Engineer: The target is the bacterial transcriptional regulator SarZ: MFPSKYKNDSEDSTGLLFMRTYNKWHTIIKNELKKLNITHPQFVVLTSLSYLSEKEKEVTQIMISKISGIDVMTISQILNLLEKNDFIKRKVHCKDTRAKSVFLTLKGRKTVEKSVPIVENIDEKFFGVLNTEENIFKNFLKKL

The starting design is a 63-residue minibinder: HESFFFRFLSLSYQILQKLIKVLEKMLKEAEEQAKKDPENAEENQEFIDFLKERLKPLRKNMV

A model of the two together, with the target as the first chain:
Amino acid sequence: MFPSKYKNDSEDSTGLLFMRTYNKWHTIIKNELKKLNITHPQFVVLTSLSYLSEKEKEVTQIMISKISGIDVMTISQILNLLEKNDFIKRKVHCKDTRAKSVFLTLKGRKTVEKSVPIVENIDEKFFGVLNTEENIFKNFLKKL
Amino acid sequence: HESFFFRFLSLSYQILQKLIKVLEKMLKEAEEQAKKDPENAEENQEFIDFLKERLKPLRKNMV
Repeated sequence: MFPSKYKNDSEDSTGLLFMRTYNKWHTIIKNELKKLNITHPQFVVLTSLSYLSEKEKEVTQIMISKISGIDVMTISQILNLLEKNDFIKRKVHCKDTRAKSVFLTLKGRKTVEKSVPIVENIDEKFFGVLNTEENIFKNFLKKL
Repeated sequence: HESFFFRFLSLSYQILQKLIKVLEKMLKEAEEQAKKDPENAEENQEFIDFLKERLKPLRKNMV
């Protein structure tokens, strides 16, 4: 069995097919979220923050990292971008000056409210072609 | 609550992470194959370069 000619035929390689499928899905999401001036990871962080804010008095970078599955270094980079564009604010706490609480601004809350239905609709349409087999596909992704 | 949370957080970023992992494994395997197959060195290097170029934009999508 010789090396495959993967560069131009993604259907012969599971990995390249996975890449092509991801790119198709991600491009749709990216184009819609761009209208709201956020990236897909920024959407994940904003929604994580929104969820945690309903359950906790104070939300920290570590809490966002744990629930989103994004490492702490990347979370810090994303929060810096979100703060620069006024989607969030951070405040230093009196009890622990090394820890900062993260808050949605009004702009951030409105953006979550608009973006969640958009992403849900895209996912529903994109994966809906799988019909009853969508759960099987999810299980394959989880094994990876 | 959990249904909503799992609906888009569990698939969104994890799909990107898993894809990068798959392609990095493919790249490692392609580099090892190139060492074993000097007769096809140019073709093997073209595939390695192709995988590297595909990984660049995906890594940018992490932020």

Where does it sit?

Analyst: Along a largely helical, hydrophobic site. Binder helix 1 lies against target Phe18, Met19, Tyr22, Trp25 and Leu141, also reaching Pro41, Val44 and Ile70. Helix 2 meets target Leu16, Met19, Tyr22 and His26. All structures and binding outcomes here are predicted, not measured. Each step mutates the best binder so far, the template.

Engineer: Is Arg7→Met a stronger binder, a weaker one, or no change?

Analyst: Weaker, by prediction. Arg7, on helix 1, has no steady target partner, yet with methionine the binder cannot be placed reliably. The contacts don't explain why.

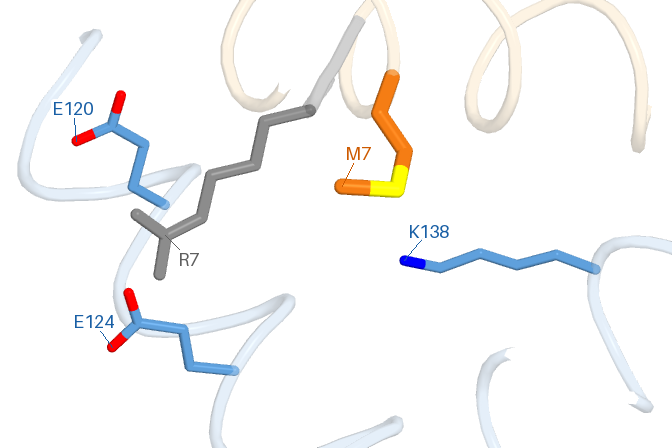
Arg7→Met, with the old side chain gray, the new one orange, and target Glu120, Glu124 and Lys138 blue. The close-ups each come from a single predicted structure, whose polar contacts are dashed; the text follows the consensus of the predictions, so the two can differ.

Engineer: Would skipping Phe47→Ile mean missing a better binder?

Analyst: No, predicted binding is about the same. This helix 2 phenylalanine has no lasting contact, and isoleucine only grazes target Lys7.

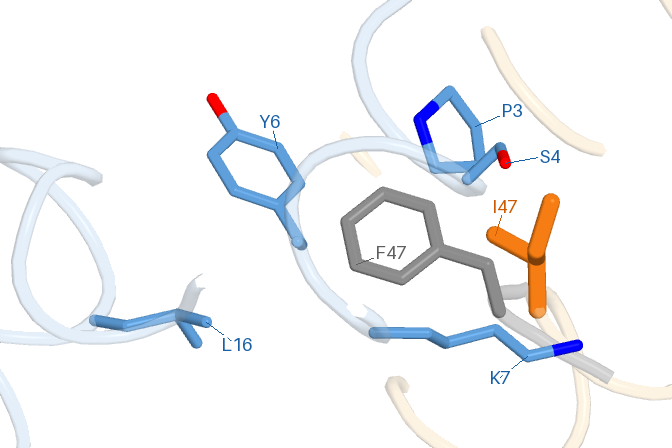
Phe47→Ile with target Tyr6, Lys7 and Leu16.

Engineer: What would you anticipate from Ser12→Gly?

Analyst: A large predicted improvement, making this the template. Ser12, on helix 1, rests against target Trp25, whereas glycine just brushes target Tyr22, Trp25 and His40. Removing the side chain may let the helix settle better. Binder Arg7 gains a salt bridge to target Glu134, and binder Leu11 and Ile15 reach target Phe127, although Ile15 leaves target Trp25 and binder Val22 leaves target Phe18.

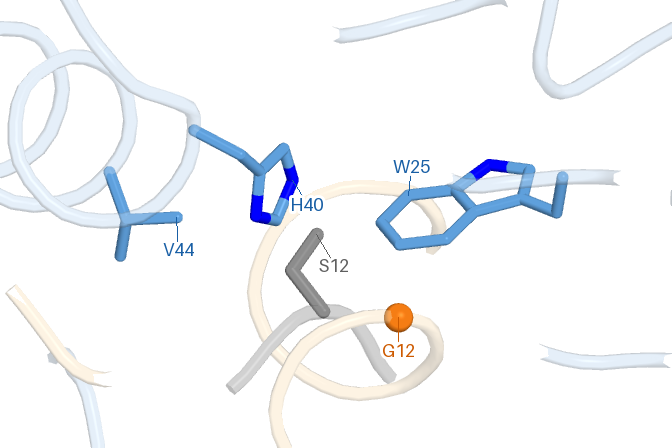
Ser12→Gly with target Trp25, His40 and Val44.

Engineer: Against the template, do Ile15→Met, Leu19→Ala and Arg54→Gln together improve binding?

Analyst: Yes, modelled binding improves, and all three carry forward. On helix 1, flexible Met15 keeps isoleucine's contacts with target Phe18, Tyr22, Phe127, Phe137 and Leu141, and adds Thr21. The smaller Ala19 retains target Phe18 but gives up Met19 and Tyr22. On helix 2, Gln54 touches target Met19 as arginine does. No single mutation can take the credit.

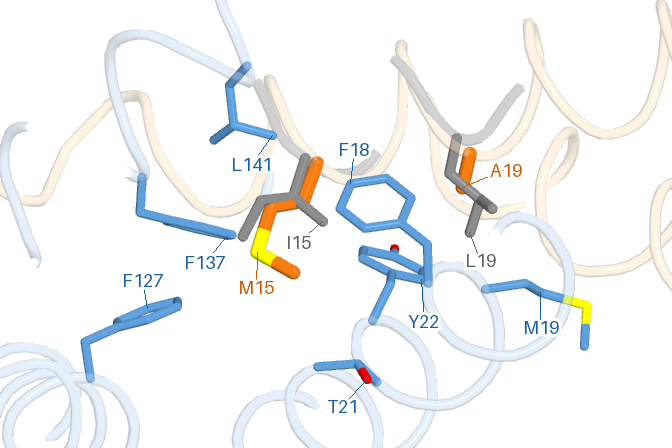
Ile15→Met and Leu19→Ala with target Phe18, Thr21, Tyr22 and Phe127.

Engineer: How do Met26→Gln, Glu43→Leu and Met62→Tyr look for binding?

Analyst: Very poor: predicted binding deteriorates sharply, with no dependable pose. In the template, Met26 lies against target Gly15 and Leu16, while binder Glu43 and Met62 hardly reach the target. A polar residue at 26 or a bulky ring at 62 could be responsible, but their effects cannot be separated.

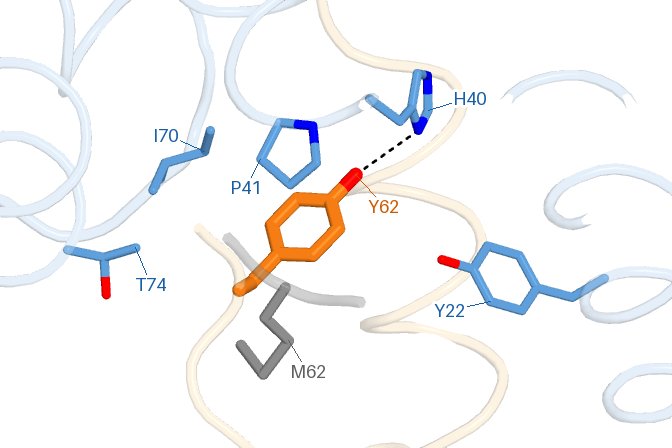
Met62→Tyr with target Pro41, Ile70 and Thr74.

Engineer: Gain, loss or no change from Leu9→Phe?

Analyst: No predicted change. Leu9, on helix 1, touches target Val44 and Thr47; the ring reaches target Phe43, Thr47, Val116, Val119 and Glu120. Binder Phe4 and Leu11 lose contacts, which may offset that broader reach.

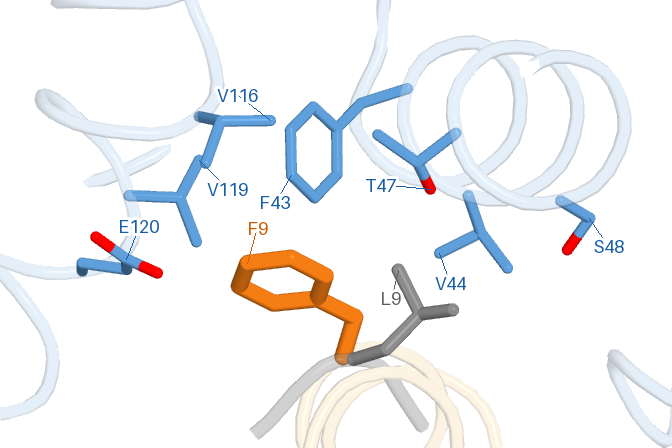
Leu9→Phe with target Phe43, Val44, Thr47 and Val119.

Engineer: Which bin takes Met15→Ala: stronger, weaker or unchanged?

Analyst: Much weaker, as computed. Met15 fills a hydrophobic pocket that includes target Phe18, Tyr22 and Phe127. Alanine's lone methyl probably leaves it empty, and no reliable pose emerges.

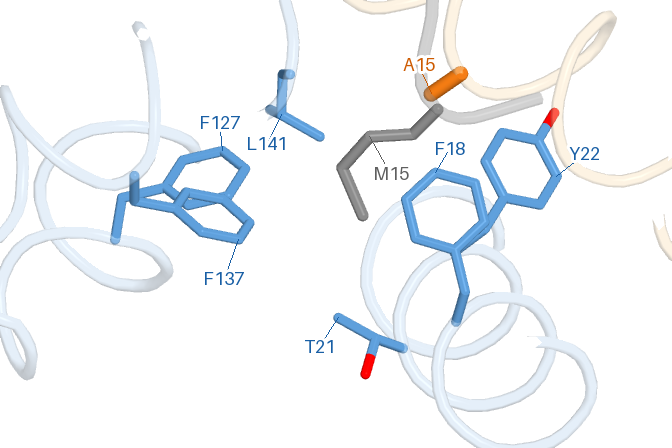
Met15→Ala with target Phe18, Tyr22, Phe127 and Phe137.

Engineer: If I leave out Tyr13→Trp, do I miss a better binder?

Analyst: No, drop it; predicted binding declines steeply. Tyr13, on helix 1, sits against target Pro41 and Ile70. Tryptophan adds target His40 and Val44, but the binder shifts, and its Phe4 and Phe5 lose contacts while Phe6 and Phe8 find new ones. The larger ring may push the helix out of position.

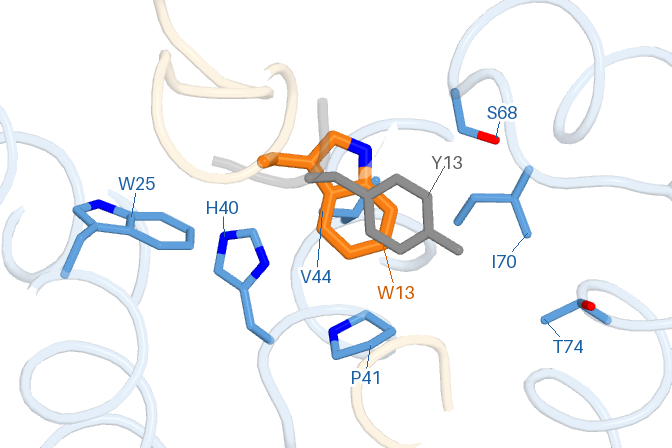
Tyr13→Trp with target His40, Pro41, Val44 and Ile70.

Engineer: What outcome would you expect from Glu29→Trp?

Analyst: Essentially no change in modelled binding. Glu29, late in helix 1, has no steady partner. Tryptophan reaches target Phe2, near the chain's tip, where extra packing seems to count for little.

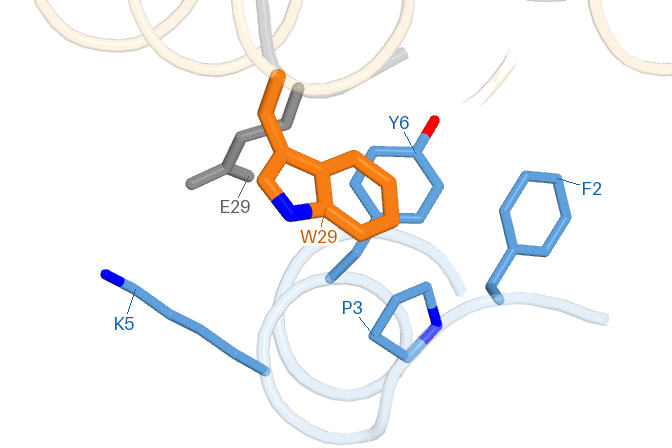
Glu29→Trp with target Phe2, Pro3 and Tyr6.

Engineer: Does Phe47→Ile improve on the current template?

Analyst: No, predicted binding is on a par. Phe47 now touches target Phe2 and Tyr6, and isoleucine keeps only Tyr6. Binder Phe8 and Phe50 gain contacts while Leu11 loses target Lys138, apparently an even trade.

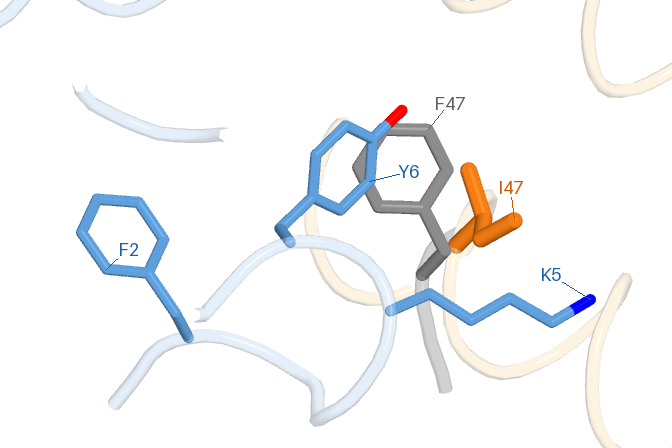
Phe47→Ile with target Phe2, Lys5 and Tyr6.

Engineer: How does Asn61→Tyr look?

Analyst: Poor; computed binding falls a long way. Asn61, on helix 2, hydrogen-bonds to target Tyr22 and His26. Tyrosine touches both but bonds to neither, and binder Arg7 loses its salt bridge. The short amide probably offers a geometry the ring cannot match.

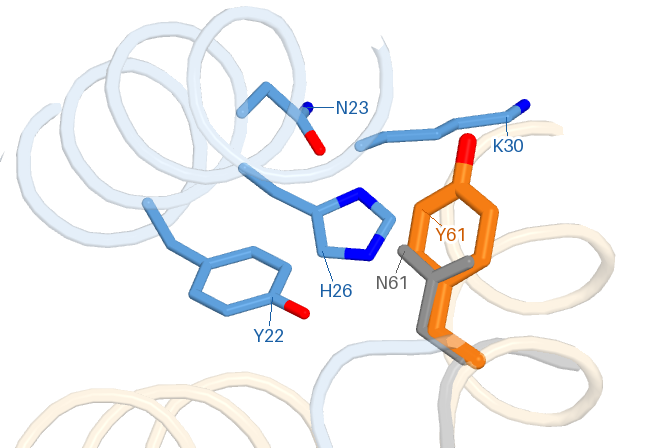
Asn61→Tyr with target Tyr22 and His26.

Engineer: Gain, loss or no change from Leu11→Tyr, Tyr13→Leu and Ala19→Phe?

Analyst: A large predicted loss, with a shifted pose. Position 11 trades target Phe127, Phe137 and Lys138 for Phe18. Leu13 keeps target Pro41 and Ile70 and adds His40 and Val44, while Phe19 loses alanine's contact with target Phe18. Added bulk may unseat helix 1, though no mutation is isolated.

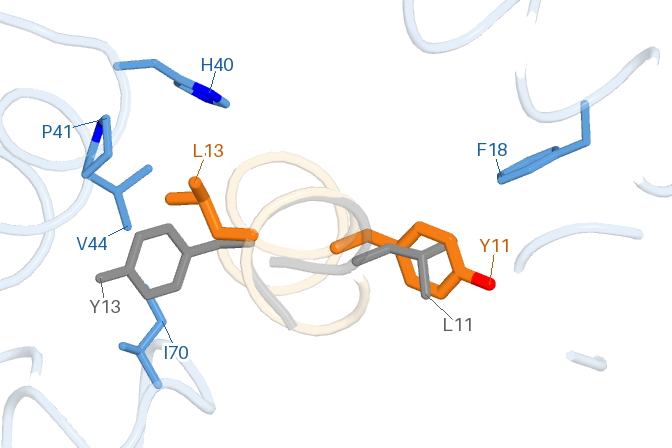
Tyr13→Leu and Leu11→Tyr, with the old binder overlaid on the new pose, beside target Phe18, Pro41 and Ile70.

Engineer: Sort Glu46→Val: stronger, weaker or unchanged?

Analyst: Unchanged, by prediction. Neither residue at this helix 2 position holds a target contact. Binder Arg7's salt bridge disappears here too, suggesting it is dispensable.

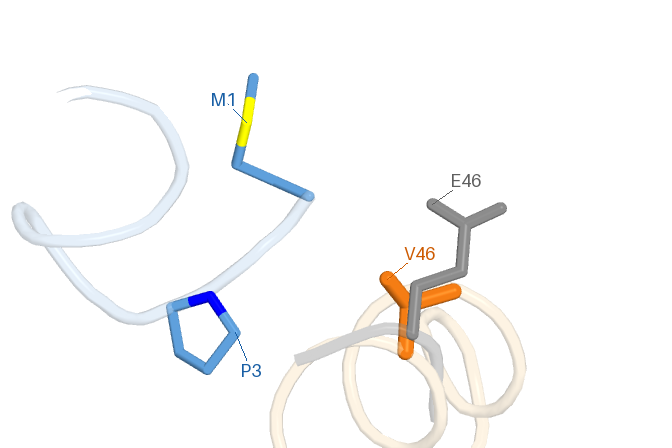
Glu46→Val with target Met1 and Pro3.

Engineer: Would passing over Leu58→Val cost me a better binder?

Analyst: No, expected binding declines greatly. Both residues touch target Tyr22 from helix 2, and contacts even appear elsewhere, so the contacts don't account for it. Valine's shorter reach or lower helix propensity might.

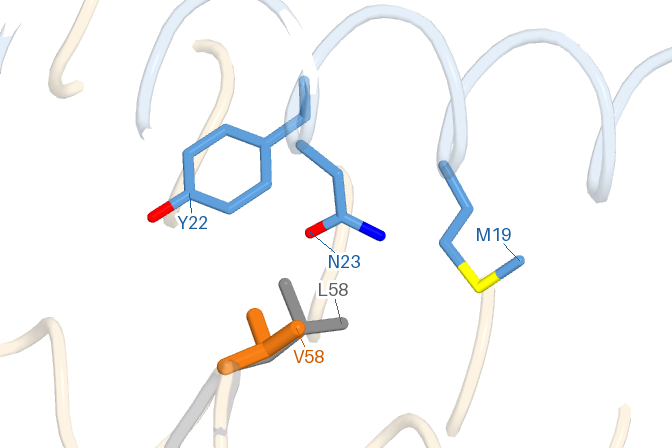
Leu58→Val with target Met19, Tyr22 and Asn23.

Engineer: What do you anticipate from Phe4→Tyr, Phe8→Val and Phe50→Leu?

Analyst: A large predicted decline. Tyr4 only skims target Glu120 and Glu124, where phenylalanine rests. Val8 keeps target Asp123 but loses Glu124 and Phe127, and Leu50 lets go of target Leu16. Thinner packing on both helices is a likely cause, with each mutation's share unknown.

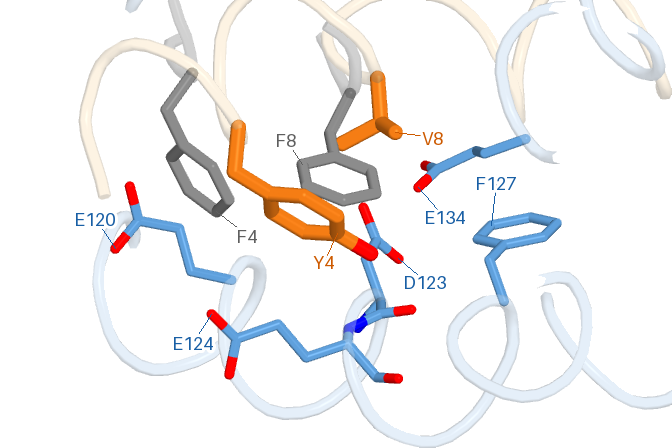
Phe8→Val and Phe4→Tyr with target Glu120, Asp123, Glu124 and Phe127.

Engineer: Compared with the template, is binding improved by Phe6→Asp, Val22→Met and Met62→Lys?

Analyst: No, predicted binding drops heavily, and the pose is uncertain. In the template, Phe6 covers target Tyr51 and Ile67, Val22 meets target Gly15, and Met62 grazes target Pro41, Thr74 and Ile78. Charges beside those mostly nonpolar patches, or crowding at 22, could each hurt.

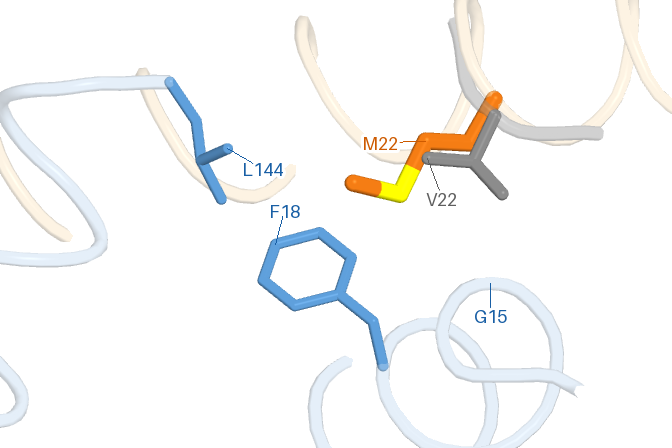
Val22→Met with target Gly15, Phe18 and Leu144.

Engineer: How do Phe4→Arg, Leu9→Ile and Glu43→Gln look?

Analyst: Unremarkable, with modelled binding about unchanged. Arg4 loses target Glu120 and Glu124 despite its complementary charge. Ile9 keeps target Val44 but not Thr47, and Gln43 loses a faint touch on target Pro3 and Ser4. These contacts appear expendable.

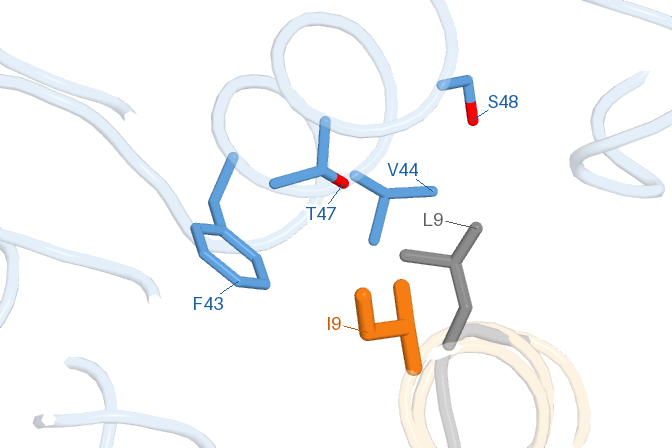
Leu9→Ile with target Phe43, Val44 and Thr47.

Engineer: Gain, loss or no change from Lys18→Ile?

Analyst: A predicted gain, and it becomes the template. Both residues meet target Phe18, Leu141 and Leu144 from helix 1. Lysine's hydrogen bond to the backbone of target Leu144 goes, as does binder Met15's contact with target Phe137, but an uncharged, hydrophobic side chain probably suits this greasy patch better.

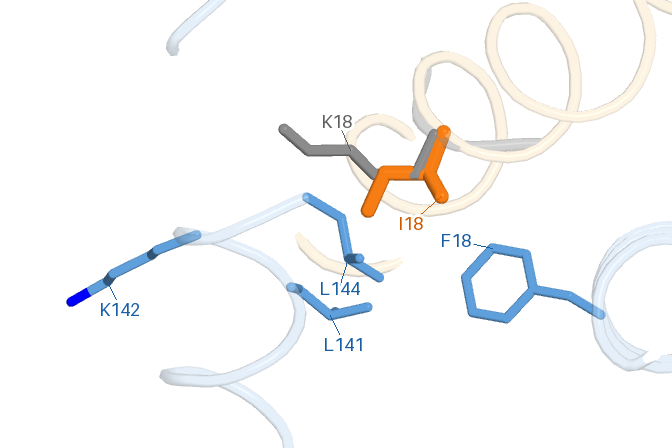
Lys18→Ile with target Phe18, Leu141 and Leu144.

Engineer: On this template, is Leu9→Phe stronger, weaker or unchanged?

Analyst: Unchanged, as predicted binding goes. Leucine here touches target Phe43 and Thr47. Phenylalanine adds target Val116, Val119 and Glu120, and its backbone hydrogen-bonds to target His40. The contacts don't reveal why that brings no benefit.

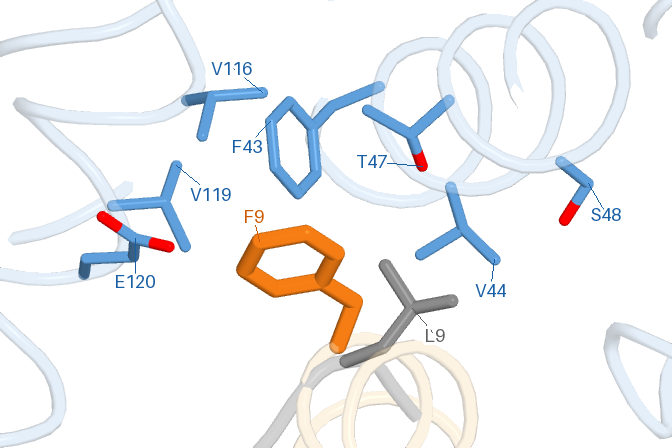
Leu9→Phe with target Phe43, Thr47, Val116 and Val119.

Engineer: Which design is best overall?

Analyst: The one carrying Ser12→Gly, Ile15→Met, Lys18→Ile, Leu19→Ala and Arg54→Gln, confidently placed and predicted to bind far better than the start: HESFFFRFLSLGYQMLQIAIKVLEKMLKEAEEQAKKDPENAEENQEFIDFLKEQLKPLRKNMV

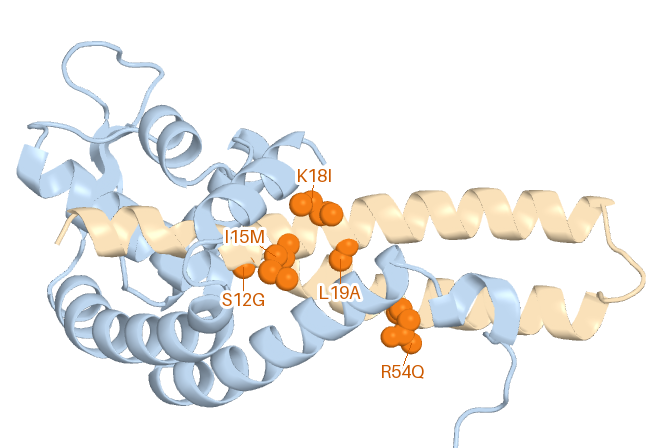
The final complex, with the target pale blue, the binder pale orange and side chains that differ from the start as orange spheres.

Engineer: What does this target want from a binder?

Analyst: The predictions favor a closely fitting hydrophobic face on helix 1: glycine at 12, a long nonpolar side chain at 15 among target Phe18, Tyr22 and Phe127, and isoleucine at 18 against target Leu141 and Leu144. On helix 2, they favor leucine at 58 against target Tyr22 and asparagine at 61, hydrogen-bonding to target Tyr22 and His26. They also support keeping binder Phe6, Phe8, Leu11, Ala19, Val22, Met26 and Phe50, though that evidence comes only from combined mutations.

They argue against alanine at 15, tryptophan for tyrosine at 13, valine at 58 and tyrosine at 61, and, on the starting design, methionine at 7. Binder positions 9, 29, 46 and 47 tolerate the mutations tried, but extra contacts there bring no predicted gain.